A tryptophan on a helix of the target, an SseB protein N-terminal domain-containing protein from Actinomycetota, is the landmark of this site. Around it lie hydrophobic side chains from helix, strand and loop, along with a lysine and an arginine.

Target sequence: MVHSLPHIDGRNLLGEKRRIPADLPADRTFVIAAFLQHQQGAVDRWISALSERGVADSPLDPTFTGKNIVLEFPVLGSKWSFVQRRIDGGMAAHIKIPRVLARTWTFYTNVDQFCRTAGITTKNQVSAMALDKSGTILSMVTGEVNDERISQLMDIEHE

Starting minibinder, 72 residues: DNFGFYDTLLKSLQRLYAKARKAGDKSVMRKATSIMRKSKKLRAANPPDPEDKLIELWKELYEAEAEFKANQ

A model of the two together, with the target as the first chain:
């Protein structure tokens, strides 16, 4: 079955509105979806590994050409929407680095439905996905980055 | 801490307590202390899915903040 990102509105940690899939910034956007606080290390390791292989790691990277980029998506339950400003503000104050703030898009949404639509079967690990501009999921891998998984994620030969 | 839900809650409660103490609002001081204690206990227990319980503590914070504002 082919999966796609849901059509939902969010914000980056600079406070800018971001709609998916419409605002996906590259021909290939890699997304690391996280659901739990202890997953940030896994997110960072995925992004570092993708960056080592030439993927831009922020919309603010001056070398970004629109070819490929990696973003991180904290996906939070819609029950948290009433505190979104405080929670996003807390993350932004902790991170402080504009290129990281720009690549981090938070979504306050129905998490179970987000996962069902995207084909994500567990929230207990990060999910790394490769997207086209329409938000179609071309490849997805769940869990910690390793050579096999990143090769699978990046090896998209569907032409 | 899942996206700072505990840390941000604690900072908000500490701020509310300080304001209530300056204003002499003992009811709000007690509520802030109670919520802080519940938050610490929940965090220490580290349950696999704390979301509903933590949301209730955030709602208690907002109710205490509304009470403080109404008392001014």

All structures and binding outcomes here are computed predictions, not measurements.

That tryptophan is Trp80. The binder meets it with Phe5 from helix 1 and Glu51, Leu54, Ile55 and Trp58 from helix 3. The binder's Asp52 and Glu65 pair with the target's Lys79 and Arg86, while its N-terminal loop lays Phe3 beside target Leu36 and Leu76. Each round modifies the reference, the best design so far, and substitutions carry forward only when the variant beats it.

Round 1 combines F5Y and I55V, under which predicted binding is far worse. Tyr5 still touches the target's Leu76, Trp80 and Ile87, and Val55 still meets its Lys79, Trp80 and Phe82, so the contacts do not explain the drop. A hydroxyl in hydrophobic surroundings or the shorter valine could be responsible.

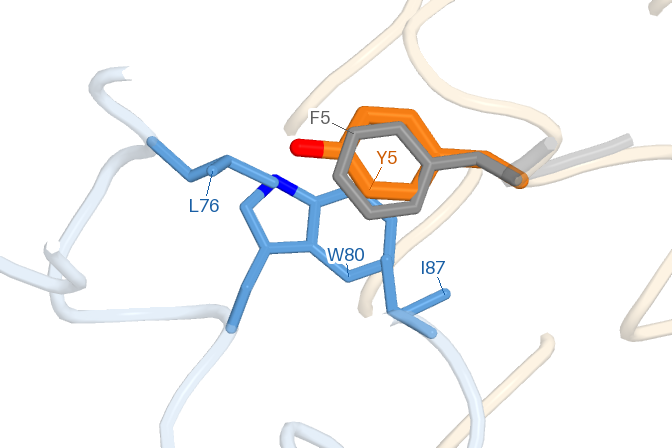
F5Y, with the old side chain gray, the new one orange, and target Leu76, Trp80 and Ile87 blue. In every panel, a dashed line is a polar contact in that particular model; the text follows the consensus of the predictions, so the two can differ.

In round 2, the S12H and P50A variant is predicted to outperform the reference. His12, on helix 1, rests against target Arg86, which serine hardly reached. Position 50, on helix 3, has no lasting target contact either way. Elsewhere, binder Thr8 gains target Ile87, and the Gly4 backbone replaces Asn2 in hydrogen bonding to target Gln37. The histidine's reach is a plausible cause, though alanine could also help its helix. Both substitutions carry forward.

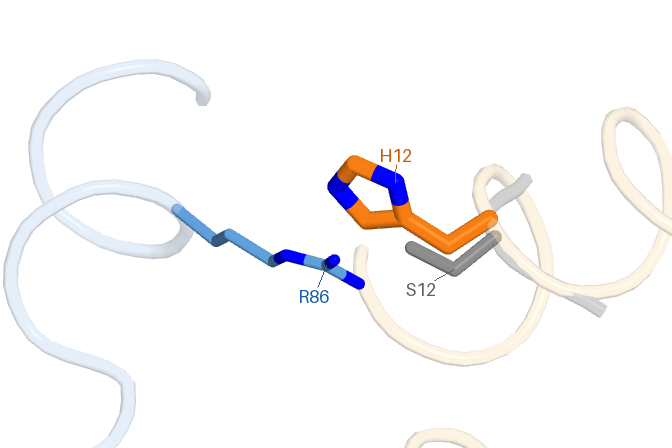
S12H beside target Arg86.

Round 3 brings I55V and W58F, which likely make a far looser binder. Val55 keeps the same partners, but Phe58 loses the tryptophan's contact with target Arg86, and binder Tyr62 stops leaning on target Phe82. Shrinking two neighbours may leave this face of helix 3 underfilled.

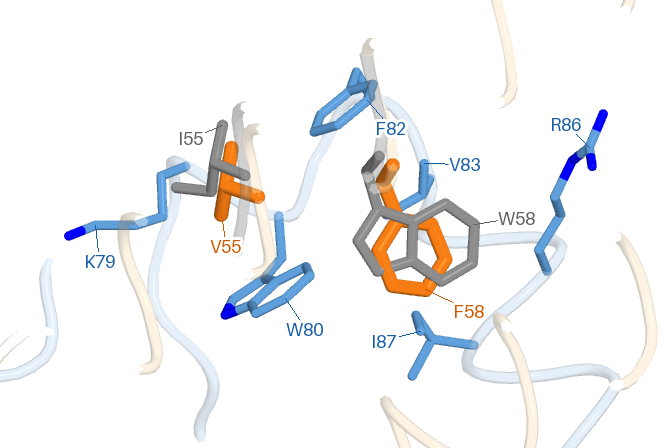
W58F and I55V among target Lys79, Trp80, Phe82, Val83, Arg86 and Ile87.

With F3L and E51D in round 4, the binder's modelled hold loosens. Phe3 sits in a pocket formed by target Ala34, Phe35, Leu36, Gln37, Pro74 and Leu76, whereas leucine reaches only Gln37. The shorter Asp51 touches target Trp80 but loses the hydrogen bond to it, and binder Trp58 also slips off that ring. Either substitution could account for the decline.

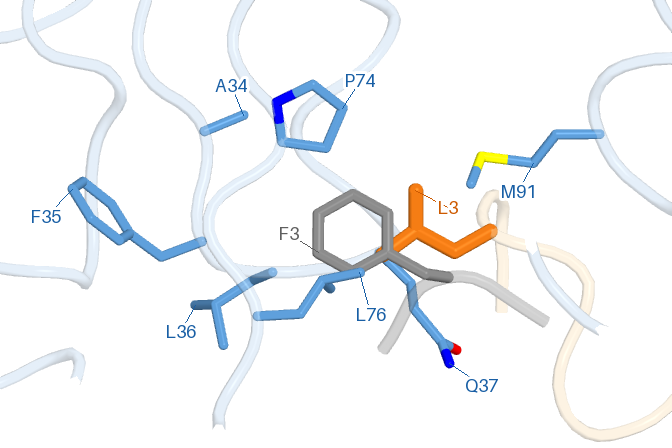
F3L with target Ala34 through Gln37, Pro74, Leu76 and Met91.

Under F3Y and D52L, in round 5, computed binding is far worse. Tyr3 picks up target Met91 but leaves Ala34, Phe35 and Leu36 and drops the backbone hydrogen bond to Gln37, perhaps because its hydroxyl shifts the ring. Uncharged Leu52 cannot maintain the salt bridge to target Lys79.

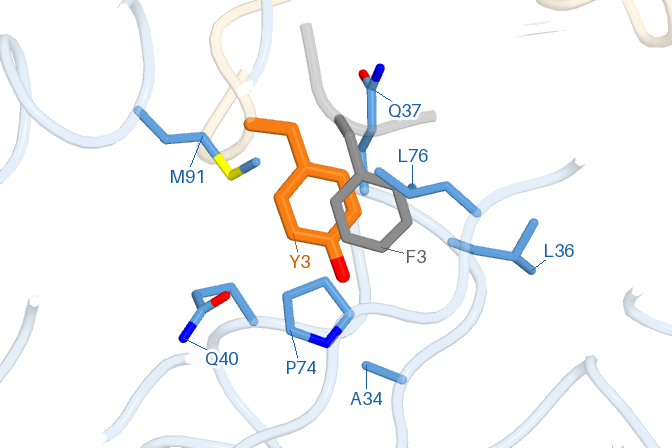
F3Y near target Leu36, Gln37, Pro74, Leu76 and Met91.

Round 6's variant, N2E with Y62N, is predicted to perform about on par with the reference. Glu2 settles against target Gln37. Asn62 gives up the tyrosine's packing and its hydrogen bond to the target's Phe82 backbone, bonding to Arg86 instead. Binder Phe3, Gly4 and Thr8 also shed contacts. Gains and losses may cancel, and the reference stays.

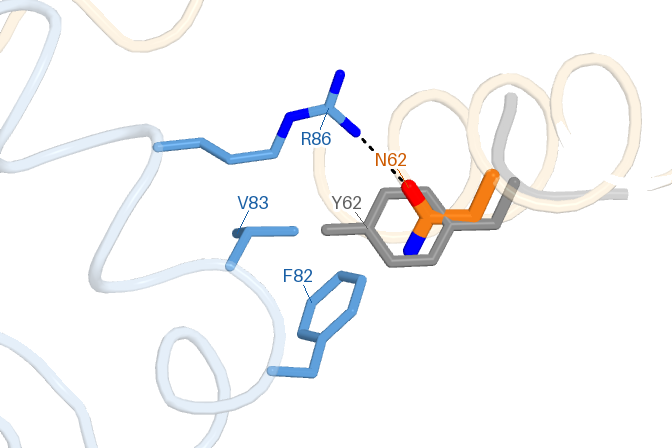
Y62N beside target Phe82, Val83 and Arg86.

In round 7, F3V and W58V are expected to make a far looser binder. The variant cannot be placed reliably on the target, so its contacts are unknown. Valine is presumably too small to stand in for aromatic rings that covered the pocket and the target surface from Trp80 to Ile87.

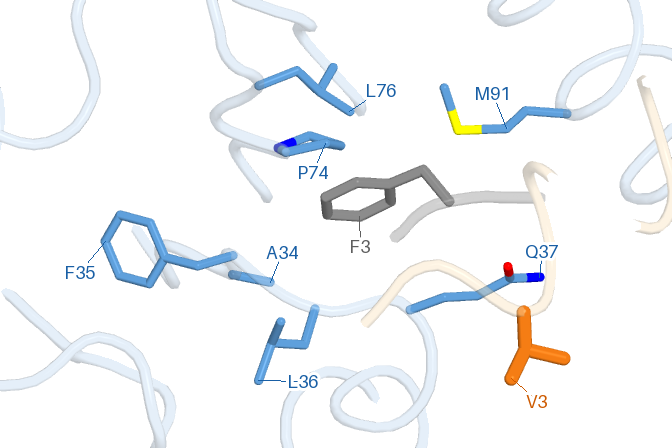
F3V laid onto the reference pose, with target Ala34 through Gln37, Pro74, Leu76 and Met91.

With round 8's F3R and E51I, the predicted hold loosens greatly, again without a trustworthy pose. Arginine would bring charge into a largely hydrophobic pocket, and an isoleucine side chain cannot hydrogen bond to target Trp80.

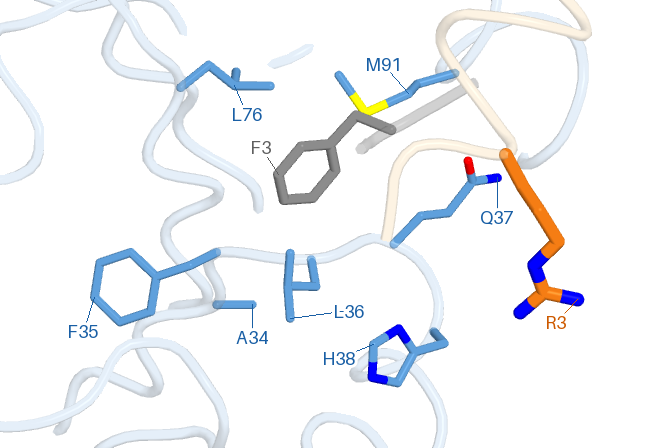
F3R laid onto the reference pose, with target Ala34 through His38, Leu76 and Met91.

Under F3H and T8W in round 9, modelled binding is far worse, and the binder's placement is uncertain. Histidine may be too polar for the pocket, while tryptophan could crowd the spot where Thr8 meets target Arg86 and Ile87.

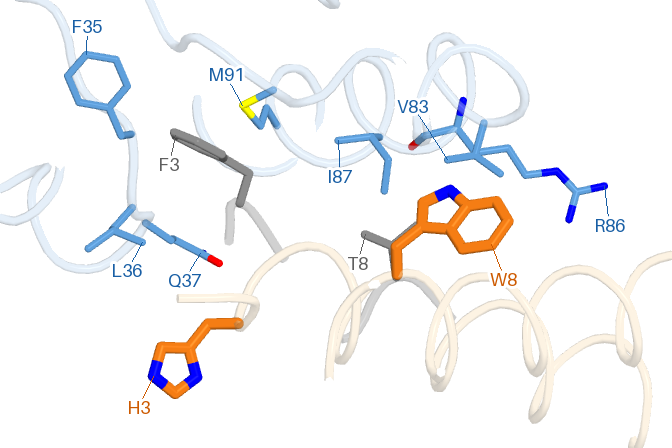
F3H and T8W laid onto the reference pose, near target Phe35, Leu36, Gln37, Arg86 and Ile87.

The F3L and E65Q variant of round 10 is predicted to fare far worse than the reference. Leu3 reaches target Leu36, Gln37 and Leu76, only part of what phenylalanine covered. Gln65 has roughly the shape of glutamate without its charge, and the salt bridge to target Arg86 fades to a glancing touch.

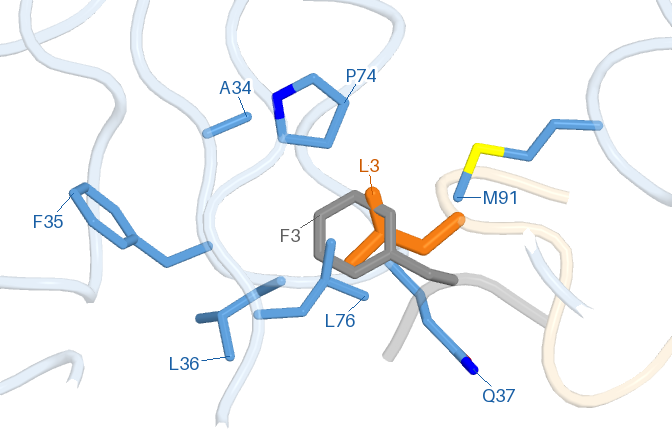
F3L among target Ala34 through Gln37, Pro74, Leu76 and Met91.

Round 11 tests E65H alone, which is expected to give a far looser binder. His65 makes no stable target contact, the salt bridge to target Arg86 is gone, and binder Tyr62 loses its hydrogen bond to the target's Phe82 backbone. As a lone substitution, this is good evidence that the acid matters here.

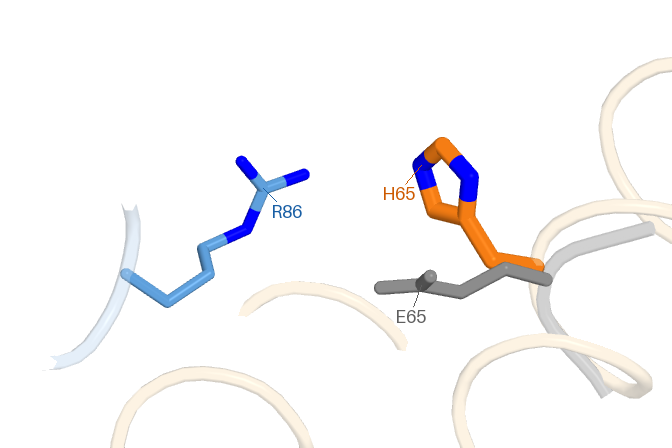
E65H and target Arg86.

With F3V and L54F in round 12, the computed hold loosens sharply. Val3 leaves the pocket and only grazes target Gln37. Phe54, though larger than leucine, scarcely meets target Trp80, suggesting that the ring fits poorly there. A new contact between binder Glu51 and target Lys79 does not compensate.

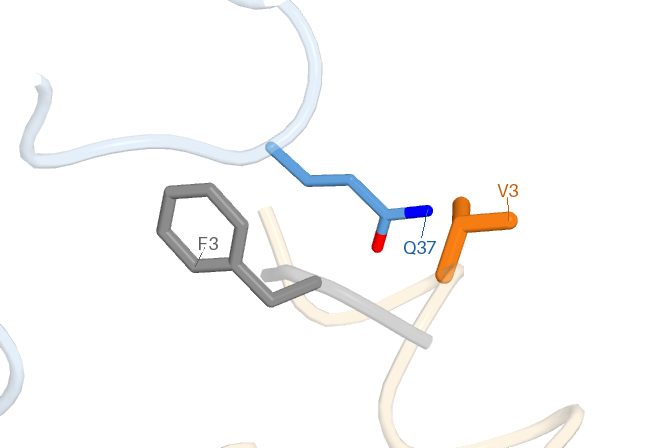
F3V near target Gln37, with the old binder laid onto the new pose.

Under round 13's F5Y and E51R, predicted binding is far worse, and the binder adopts a different pose. Tyr5 now lies against target Lys96, Pro98 and Leu101, while Arg51 hydrogen bonds to the target's Leu14 backbone. Reversing a charge near target Lys79 may disfavor the original site, but the tyrosine could contribute too.

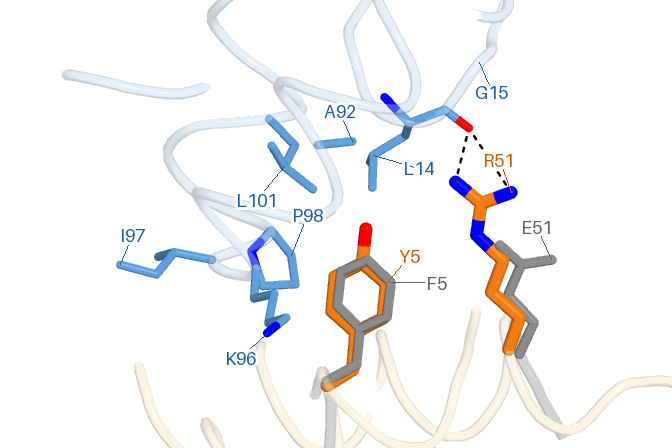
F5Y and E51R near target Leu14, Lys96, Pro98 and Leu101, with the old binder laid onto the new pose.

In round 14, the Y62L variant performs better than the reference in the prediction. Leu62 keeps contact with target Phe82 but loses the backbone hydrogen bond and the packing against Val83 and Arg86, and binder Thr8 leaves target Ile87. These losses do not explain a gain. Perhaps a compact, helix-favoring side chain sits more comfortably beside Phe82. Y62L joins the reference.

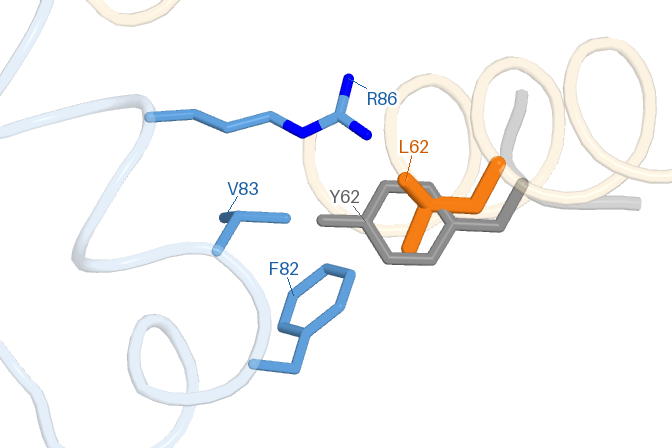
Y62L beside target Phe82, Val83 and Arg86.

Round 15's D1I and D52L are predicted to make a far looser binder. Position 1 merely trades a faint touch on target Gln37 for one on Leu36. Leu52 again forfeits the salt bridge to target Lys79, and binder Trp58 loses target Phe82. The missing charge is the likelier cause, although D52L is not tested alone.

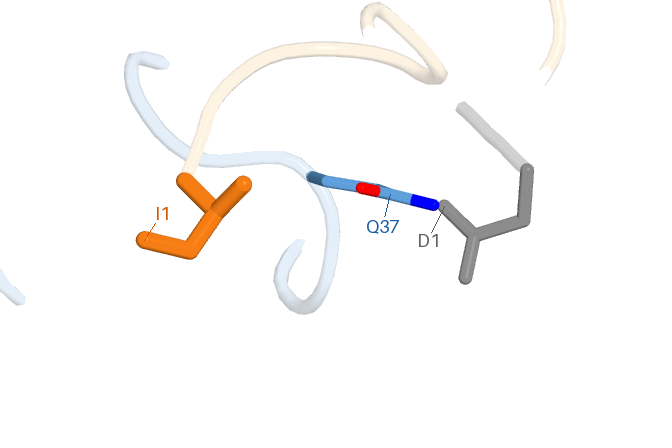
D1I near target Gln37, with the old binder laid onto the new pose.

With I55V and W58F repeated in round 16, the modelled hold is essentially unchanged, and the reference stays. Val55 keeps its partners and Phe58 loses target Arg86, as in round 3, but this time binder Thr8 gains contact with that arginine. The two backgrounds differ only by Y62L, so the cost of this pair appears to depend on its neighbours.

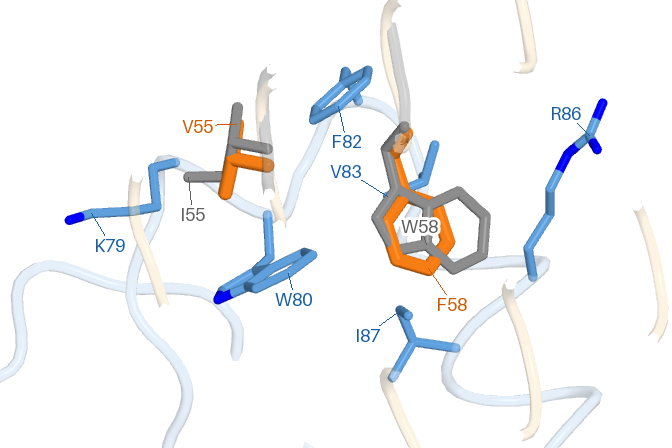
W58F and I55V with target Lys79, Trp80, Phe82, Val83, Arg86 and Ile87.

Under F5A and K59R in round 17, predicted binding is better. Ala5 retains target Trp80 while giving up Gln37, Leu76 and Ile87, and Arg59 only brushes target Phe82, where lysine packed. The binder's loop gains, however: Asp1 hydrogen bonds to the target backbone at Gln37 and His38, and Asn2 reaches Trp80. Removing the ring may let the loop settle closer, though neither substitution can be credited alone. Both carry forward.

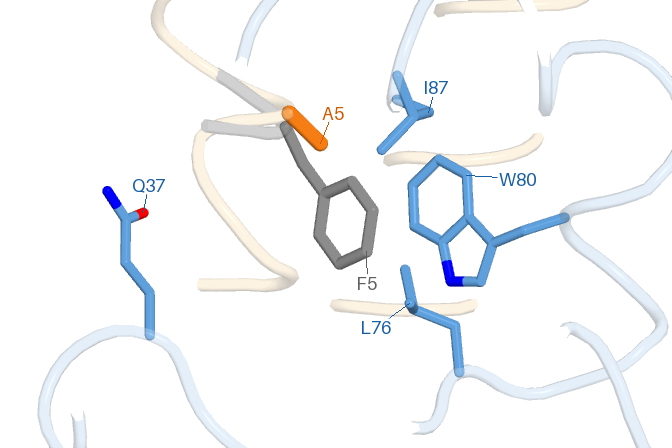
F5A with target Gln37, Leu76, Trp80 and Ile87.

Round 18's variant, N2L with L61D, is computed to perform worse than the reference. Asp61, on helix 3, forms a new salt bridge to target Arg86. But Leu2 only skims target Leu36, Gln37 and Trp80, and binder Asp1 exchanges its earlier hydrogen bonds for a backbone-to-backbone one with Gln37. Disturbing the loop, or placing aspartate within a helix, may outweigh the added charge pair.

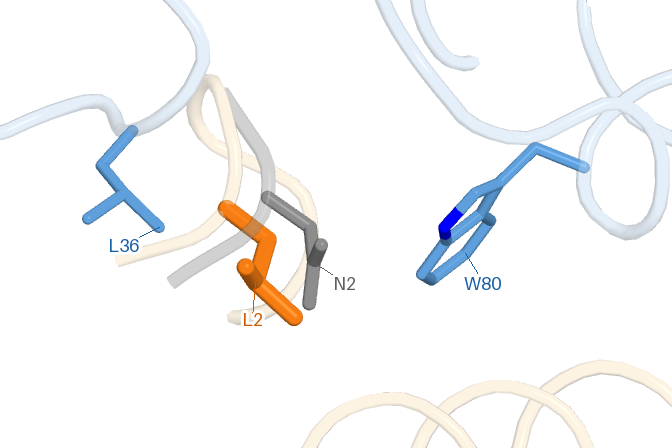
N2L near target Leu36 and Trp80.

The best design is that of round 17, which carries F5A, S12H, P50A, K59R and Y62L. It is predicted to bind far better than the start, with a confidently modelled interface.

Final sequence: DNFGAYDTLLKHLQRLYAKARKAGDKSVMRKATSIMRKSKKLRAANPPDAEDKLIELWRELLEAEAEFKANQ

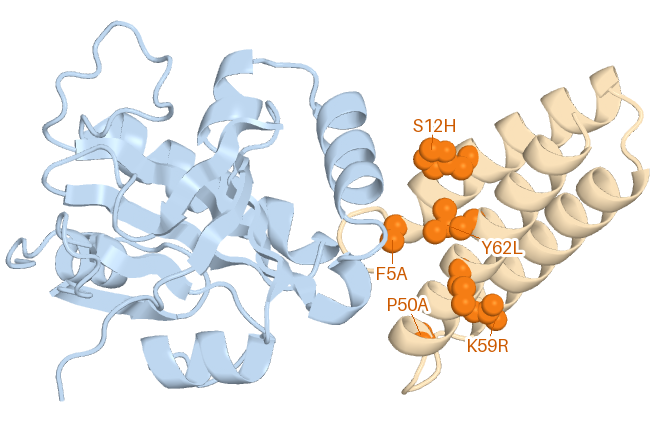
The final complex, with the target pale blue, the binder pale orange and side chains that differ from the start as orange spheres.

For this target, the predictions favor a hydrophobic face flanked by acids. On the binder's loop, they favor phenylalanine at position 3, filling the pocket around target Leu36, Pro74 and Leu76. Every variant with an aliphatic, polar or charged replacement fares worse, although each carries a second substitution. A small residue at position 5, seen together with Arg59, appears to let that loop bond to the target backbone, while both Tyr5 variants fare badly.

On helix 3, the favored arrangement has Leu54, Ile55 and Trp58 covering target Trp80, Glu51 hydrogen bonding to it, and leucine rather than tyrosine at position 62 against target Phe82. Val55 with Phe58 is tolerated only in the Leu62 background. Binder Asp52 and Glu65 should face target Lys79 and Arg86, with His12 also resting on the arginine. The predictions argue against removing these acids, most directly Glu65, and against assuming that a bigger side chain or an extra contact will tighten binding.